Client: What is the target, and where does the binder sit?

Consultant: It is a cytochrome c domain-containing protein from Elusimicrobia bacterium CG1_02_56_21. The site spans helices and loops, mixing hydrophobic side chains with serines and lysines. Everything said here about structures and binding comes from computational prediction, not measurement.

Client: The target sequence, possibly one domain of the protein, is: MIKRTAAISGILLLCGQAMPSFAAEASRNYKSLCVSCHGKDAKGVPAMTKVFKVAPSEMDLTSEEVQAKADADLAKAIHDGKGKMPAFKNKLSDKQIAELVKFVKTPGAAQKP

The starting minibinder, 65 residues long, is: MLEKLIEEFFEKLDKAVKQGNPAYIAQAKPAKEMKRRYRKNGVKGLSKDEIAFILYNLEVLRENQ

The two are predicted to dock like this:
Amino acid sequence: MIKRTAAISGILLLCGQAMPSFAAEASRNYKSLCVSCHGKDAKGVPAMTKVFKVAPSEMDLTSEEVQAKADADLAKAIHDGKGKMPAFKNKLSDKQIAELVKFVKTPGAAQKP
Amino acid sequence: MLEKLIEEFFEKLDKAVKQGNPAYIAQAKPAKEMKRRYRKNGVKGLSKDEIAFILYNLEVLRENQ
């Protein structure tokens, strides 16, 4: 009768997967707060770069330059703002900002609505 | 038809600004100038890039409200 040793293997399969709820919240926050300028695919929005008169590369979050930045540096930019990008510290908690950084650095996460 | 979409954009943008959405607050100055030219000249007061800006953001605003 080996009913109970199966419980050990169940640890890996059933518990601890909180990432879906963080990803869903980060996806919603990205859509409501970031998509206007950075696009649904995070590559920027050409019309936005032209209206704000910024280089397209300034809006592209998928670039190697952005992806290579430390998480803390990206979080600071979201928190305090940078150039034409406004500060979000009054809308997002530090935890929500950290999850947005993870969302932006997750390959393919922003490619589709 | 395009005029209806442009006018809906200005209404939804104003609401998002009043709700404190920083992305749309940052757009308020260029959008105010677009609105002024639109009121004066209609669609001809807006460039193709400005129309694309409006239609893109209207889609985003509709999805978030």
């Amino acid at each position: 009768m080996i009913k109970r040793t199966a419980a050990i293997s169940g640890i890996l399969l059933l518990c601890g997967q909180a990432m879906p709820s963080f990803a869903a919240e980060a996806s919603r926050n990205y859509k409501s707060l970031c998509v206007s300028c950075h696009g649904k695919d995070a590559k920027g929005v050409p019309a936005m770069t032209k209206v704000f008169k910024v280089a397209p590369s300034e809006m592209d979050l998928t670039s190697e330059e952005v992806q290579a930045k430390a998480d803390a540096d990206l979080a600071k930019a979201i928190h305090d703002g940078k150039g034409k990008m406004p500060a979000f510290k009054n809308k997002l908690s530090d935890k929500q900002i950290a999850e947005l950084v993870k969302f932006v650095k997750t390959p393919g996460a922003a490619q589709k609505p | 038809m395009l005029e209806k979409l442009i006018e809906e954009f200005f209404e939804k943008l104003d609401k998002a600004v009043k709700q404190g959405n920083p992305a749309y607050i940052a757009q308020a100055k260029p959008a105010k100038e677009m609105k002024r030219r639109y009121r004066k000249n209609g669609v001809k007061g807006l460039s193709k890039d400005e129309i694309a800006f409006i239609l893109y953001n209207l889609e985003v605003l509709r999805e978030n409200q």

What does D49A do in the binder's third helix?

Consultant: It is predicted to be harmless, with no gain either. D49 forms a salt bridge with target K50, while alanine touches that lysine without pairing charges. The bridge therefore seems dispensable. The starting design remains the current lead, the design on which each new variant is built.

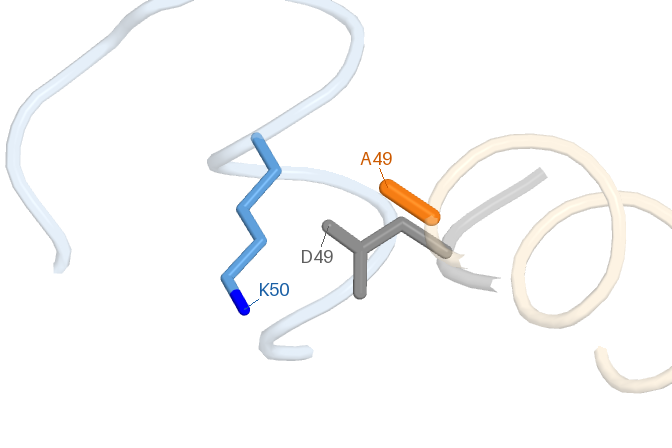
D49A beside target K50, with the old side chain gray, the new one orange and target residues blue. The close-ups each come from a single predicted structure, whose polar contacts are dashed; the text goes by what most predictions agree on, which may be fewer bonds.

Client: What about A23F with E63W?

Consultant: The modelled interface deteriorates, so neither is kept. In helix 2, A23 grazes target L33, P86 and F88, and in helix 3, E63 forms a salt bridge with target K40. The variant cannot be placed reliably on the target. Crowding by phenylalanine and loss of the charge pair are both plausible causes.

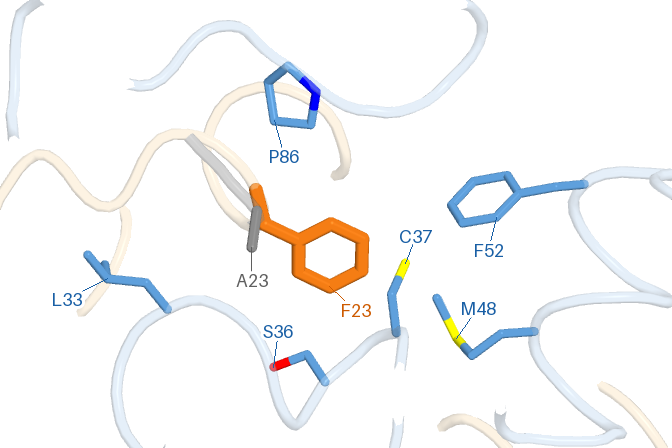
A23F with target L33, S36, C37, M48, F52 and P86.

Client: And G20W together with D49Q?

Consultant: This pair is predicted to impair binding and is dropped. At binder loop position 20, tryptophan only brushes target K91, as glycine does. Q49 touches target K50 without the salt bridge. Binder E59 also loses its bridge to target K40, and binder N64 shifts its packing from target S32 to K31. Since D49A is tolerated, losing the flexible glycine may matter more, but neither mutation is isolated.

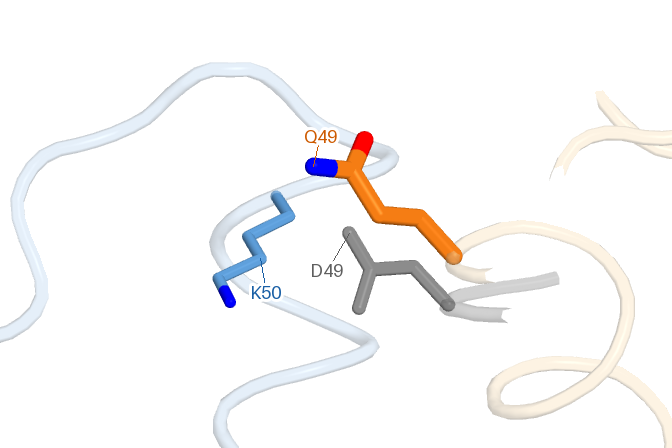
D49Q beside target K50.

Client: How do N57L and N64L fare in helix 3?

Consultant: The modelled interface improves, and this variant becomes the current lead. N57 hydrogen-bonds to target S36, whereas L57 rests against S36 and M48. L64 keeps the contact with target S32 but gives up a hydrogen bond to the target K31 backbone. Binder Y56 takes over from binder Q27 against target M48, and Q27 gains a bond to the S36 backbone. Nonpolar packing seems to suit this surface, though the leucines' separate shares are unknown.

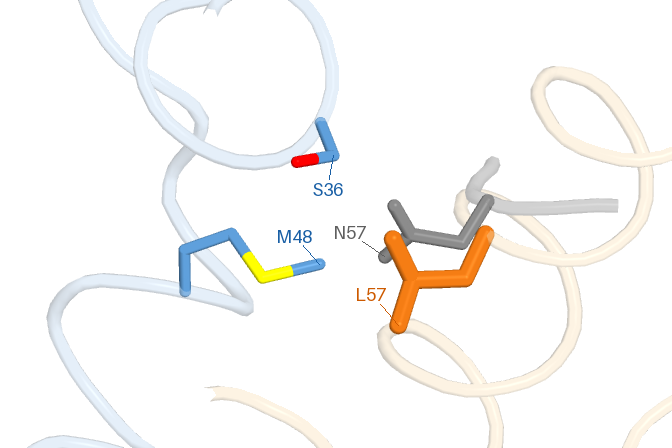
N57L with target S36 and M48.

Client: What happens with E33K in helix 2?

Consultant: Predicted binding is essentially unchanged, and the current lead stays. Neither side chain makes lasting contact with the target, which probably explains why even a charge reversal is tolerated.

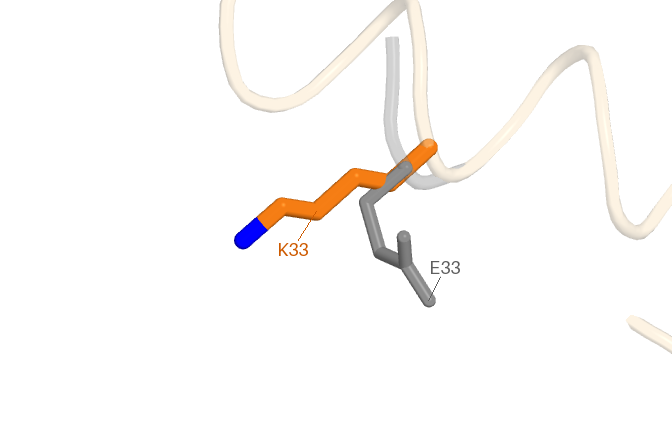
E33K, with no target residue close enough to be drawn.

Client: What comes of A23Y with F53Y?

Consultant: They are predicted to be very harmful and are discarded. In the current lead, A23 lies just within reach of target L33, S36, P86 and F88, while F53 in helix 3 presses on target M48 and V51. The variant has no dependable placement. Both aromatic replacements at 23 share that fate, suggesting limited room, although each has a companion mutation. Here a hydroxyl at 53 might also sit poorly among nonpolar neighbours.

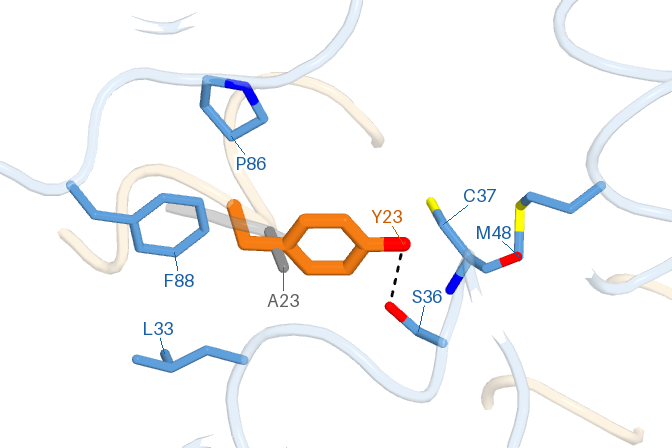
A23Y with target L33, S36, C37, M48, P86 and F88.

Client: And P22N with Y24Q, at the start of helix 2?

Consultant: The modelled interface deteriorates sharply, so the current lead stands. P22 nestles against target P86, F88 and K91, and Y24 against target S36. In the variant the binder shifts: N22 hydrogen-bonds to the target S32 backbone, and Q24 meets target P86. Binder I25 and A28 reach target F52, but binder N21, A26 and Q27 lose contacts. The original rings may help set the binder's orientation.

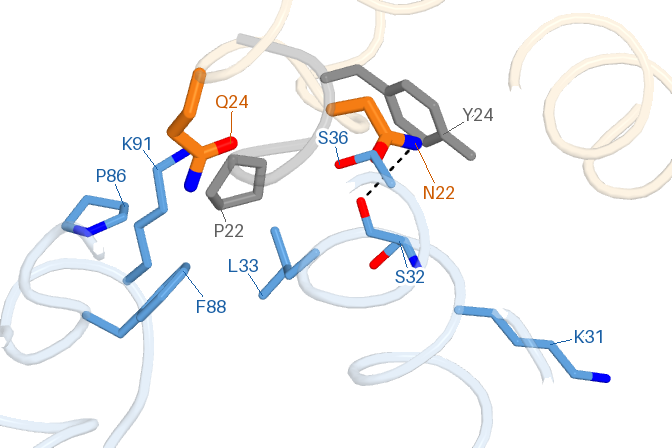
P22N and Y24Q, with the old binder laid onto the new pose, near target S32, S36, P86, F88 and K91.

Client: What does F53I do alone?

Consultant: It is predicted to be harmful, so phenylalanine stays. Isoleucine still meets target M48 and V51 and adds A47. However, binder Q27 loses its contacts with the target's S36 backbone and F52, and binder P30 leaves target V51. The flat ring may seat neighbouring helix 2 better than a branched side chain does.

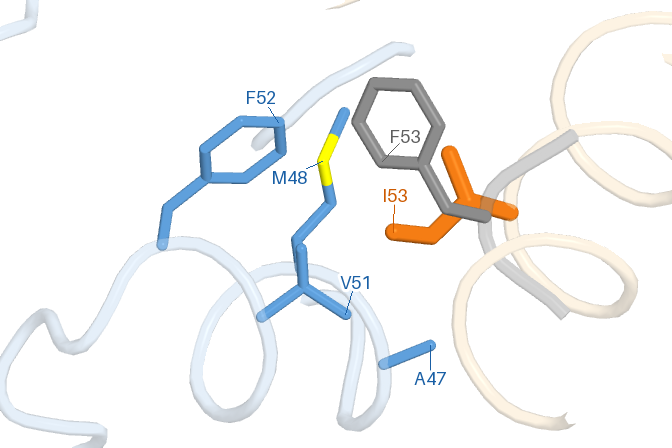
F53I with target A47, M48, V51 and F52.

Client: How about R39K in helix 2?

Consultant: The modelled interface holds steady, and the mutation is not adopted. It exchanges one positive side chain for another, and neither engages the target consistently.

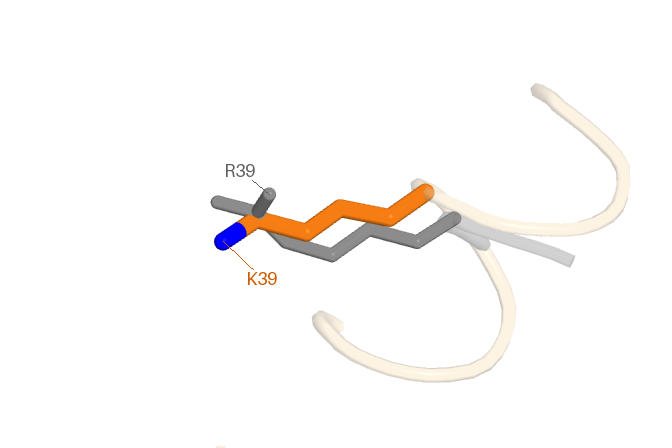
R39K, with no target residue near enough to show.

Client: What follows from K15E with Q27A?

Consultant: Together they are predicted to improve binding, and both enter the current lead. Position 15 in helix 1 has no stable target contact before or after. In helix 2, Q27 bonds to the target S36 backbone and leans on C37 and F52, whereas alanine only skims target F52. A smaller residue might let the surfaces settle together, but the contacts do not explain the gain, and the charge change could contribute.

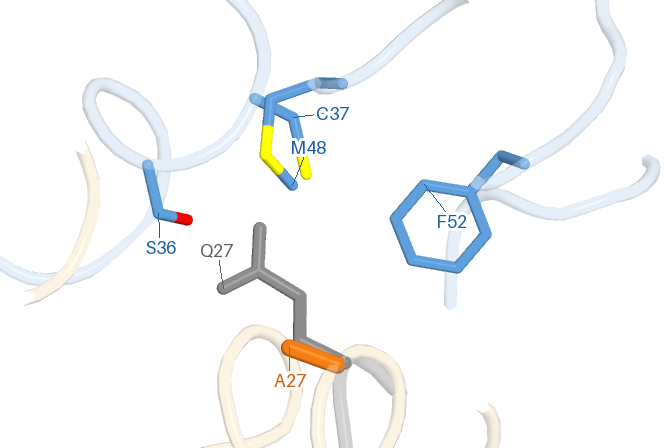
Q27A with target S36, C37, M48 and F52.

Client: And F53W combined with L57P?

Consultant: That combination is predicted to impair binding severely and is rejected. Tryptophan retains target M48 and V51 and adds A47. Proline hardly reaches target S36, where leucine covers both S36 and M48. Binder Y56 also rearranges, leaving target M48 and moving its backbone partner from target V35 to K40. Proline lacks the amide hydrogen a helix needs, making it a likely culprit, though the larger ring may contribute.

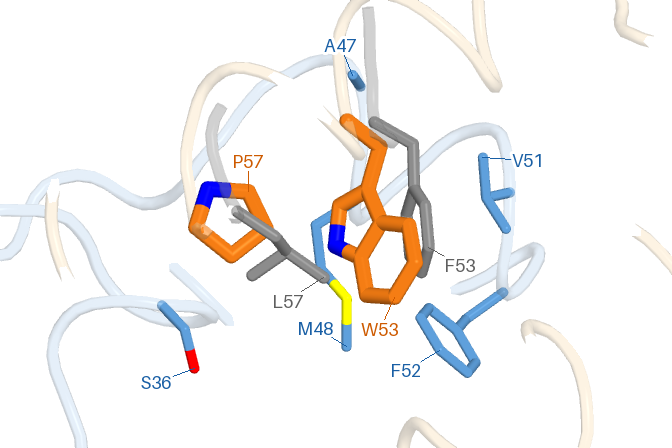
F53W and L57P with target S36, A47, M48, V51 and F52.

Client: What about N21Q with A27I?

Consultant: The modelled interface deteriorates greatly, and neither carries forward. In the binder loop, N21 hydrogen-bonds to the target S32 backbone, while the longer glutamine merely brushes S32 and K91. I27 contacts target C37, M48 and F52, more than alanine does, but binder Y56 loses M48. The missing bond, the added bulk or both could be responsible.

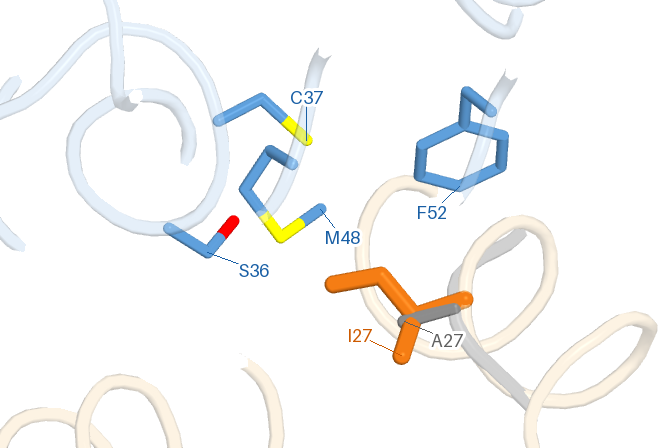
A27I with target S36, C37, M48 and F52.

Client: What does P22M do by itself?

Consultant: It is predicted to be very harmful, so proline stays. Its snug fit against target P86, F88 and K91 gives way to glancing contact with P86 and A87. Binder A23 gains target L33, but binder N21 loses its bond to target S32. Proline's rigid ring probably both fits this patch and organizes the start of helix 2.

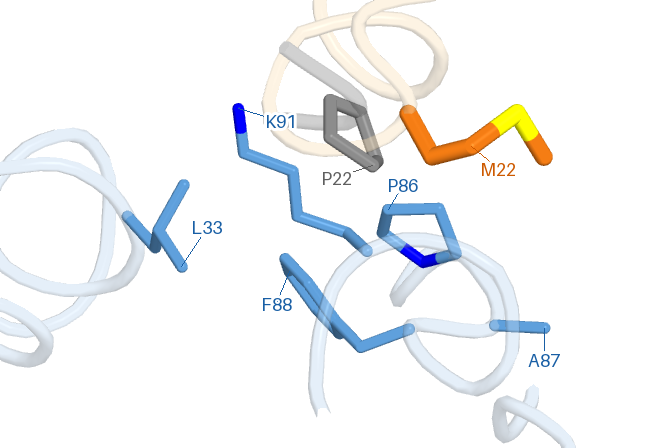
P22M with target L33, P86, A87, F88 and K91.

Client: And P22M paired with L57Q?

Consultant: This variant is predicted to impair binding greatly and is set aside. Here M22 reaches target F88 and K91 but lacks proline's packing against P86. Q57 keeps leucine's partners, target S36 and M48, and adds a bond to the S36 backbone, while binder Y56 loses M48. Because P22M alone is so damaging in the predictions, this says little about glutamine itself.

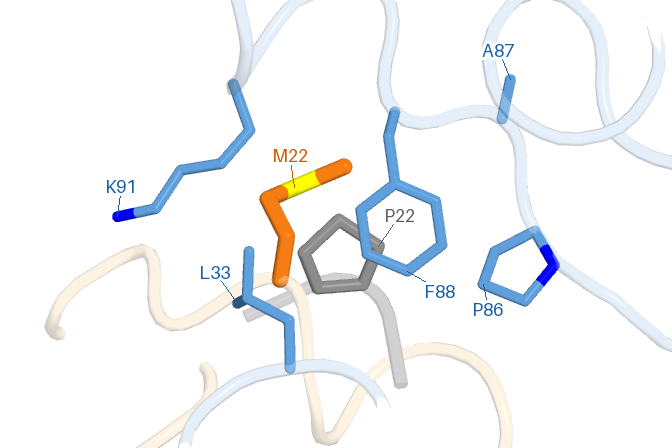
P22M in the variant with L57Q, near target L33, P86, A87, F88 and K91.

Client: How does Y56H fare in helix 3?

Consultant: It is predicted to be helpful and joins the current lead. Tyrosine hydrogen-bonds to the target V35 backbone and lies against S36, V45 and M48. Histidine bonds to the target S36 backbone instead, keeping V45 and M48, and binder V60 gains contact with S36. The smaller polar ring may let the helix sit closer.

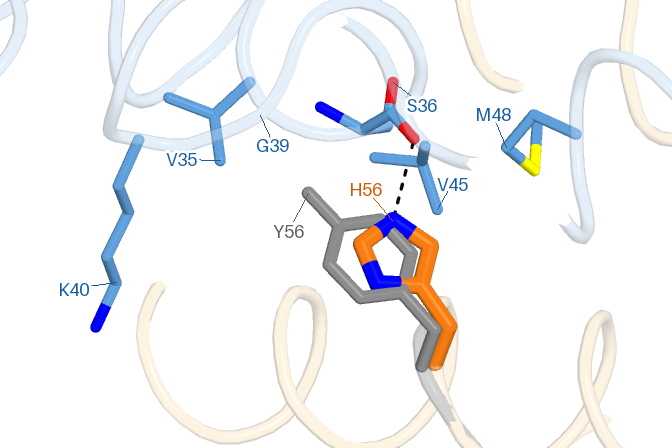
Y56H with target V35, S36, G39, K40, V45 and M48.

Client: What about R36K in helix 2 with G45A in the following loop?

Consultant: They are predicted to be harmless but bring no advantage, so the current lead is unchanged. Neither position has a persistent target contact in either form. Binder V60 loses target S36 at no evident cost, so that contact alone probably does not explain the benefit of Y56H.

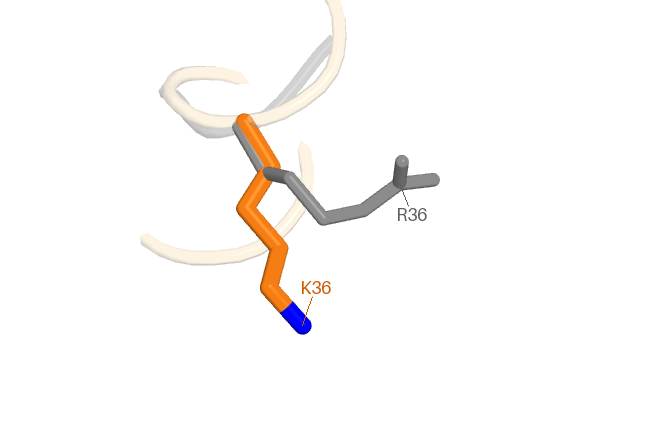
R36K, with no target residue within drawing range.

Client: And K12L, A26T, E33K and R39K together?

Consultant: The modelled interface improves, and all are kept. Only position 26 in helix 2 engages the target: alanine touches target P86, while the larger threonine spans P86 and F52. Binder D49 loses its salt bridge to target K50. E33K and R39K are each neutral in an earlier background, so A26T is a plausible source of the gain, but K12L in helix 1 or a combined effect cannot be excluded.

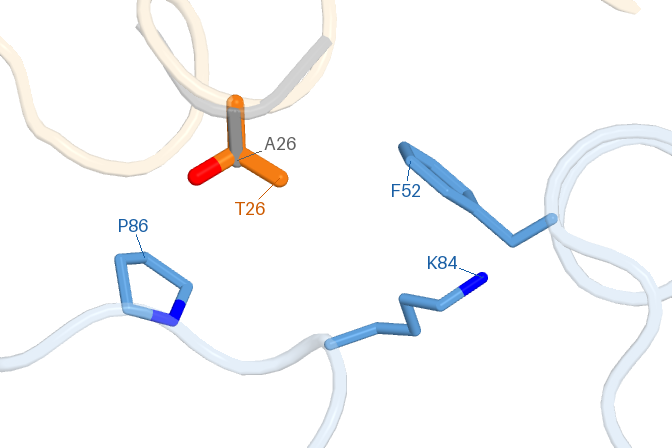
A26T with target F52, K84 and P86.

Client: Which design is best overall?

Consultant: The one carrying K12L, K15E, A26T, Q27A, E33K, R39K, Y56H, N57L and N64L. Its modelled interface is far better than the starting one and is predicted with confidence. Its sequence is: MLEKLIEEFFELLDEAVKQGNPAYITAAKPAKKMKRRYKKNGVKGLSKDEIAFILHLLEVLRELQ

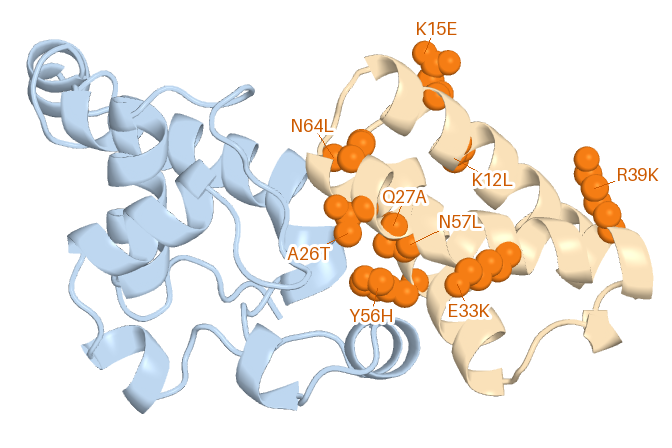
The final complex, with the target pale blue, the binder pale orange and side chains that differ from the start as orange spheres.

Client: So what does this target want from a binder?

Consultant: The predictions favor close packing from helices 2 and 3. In helix 2, that means rigid P22 against target P86, F88 and K91, Y24 against target S36, modestly sized T26 between target F52 and P86, and nonpolar P30 and M34 over target V51. In helix 3, they favor phenylalanine at 53 against target M48 and V51, histidine at 56 bonding to the target S36 backbone, and aliphatic L57, V60 and L64 along the surface formed by target M48, S36, V35 and S32.

The favored design also keeps polar links, from the binder Q19 backbone to target K91, binder N21 to the target S32 backbone, and binder E63 to target K40. A salt bridge from binder position 49 appears optional.

The clearest things to avoid are methionine in place of P22 and isoleucine in place of F53. With less certainty, because the mutations come in pairs, the predictions also favor small residues at binder positions 23 and 27, retaining G20 and N21 in the loop, and keeping proline out of the middle of helix 3.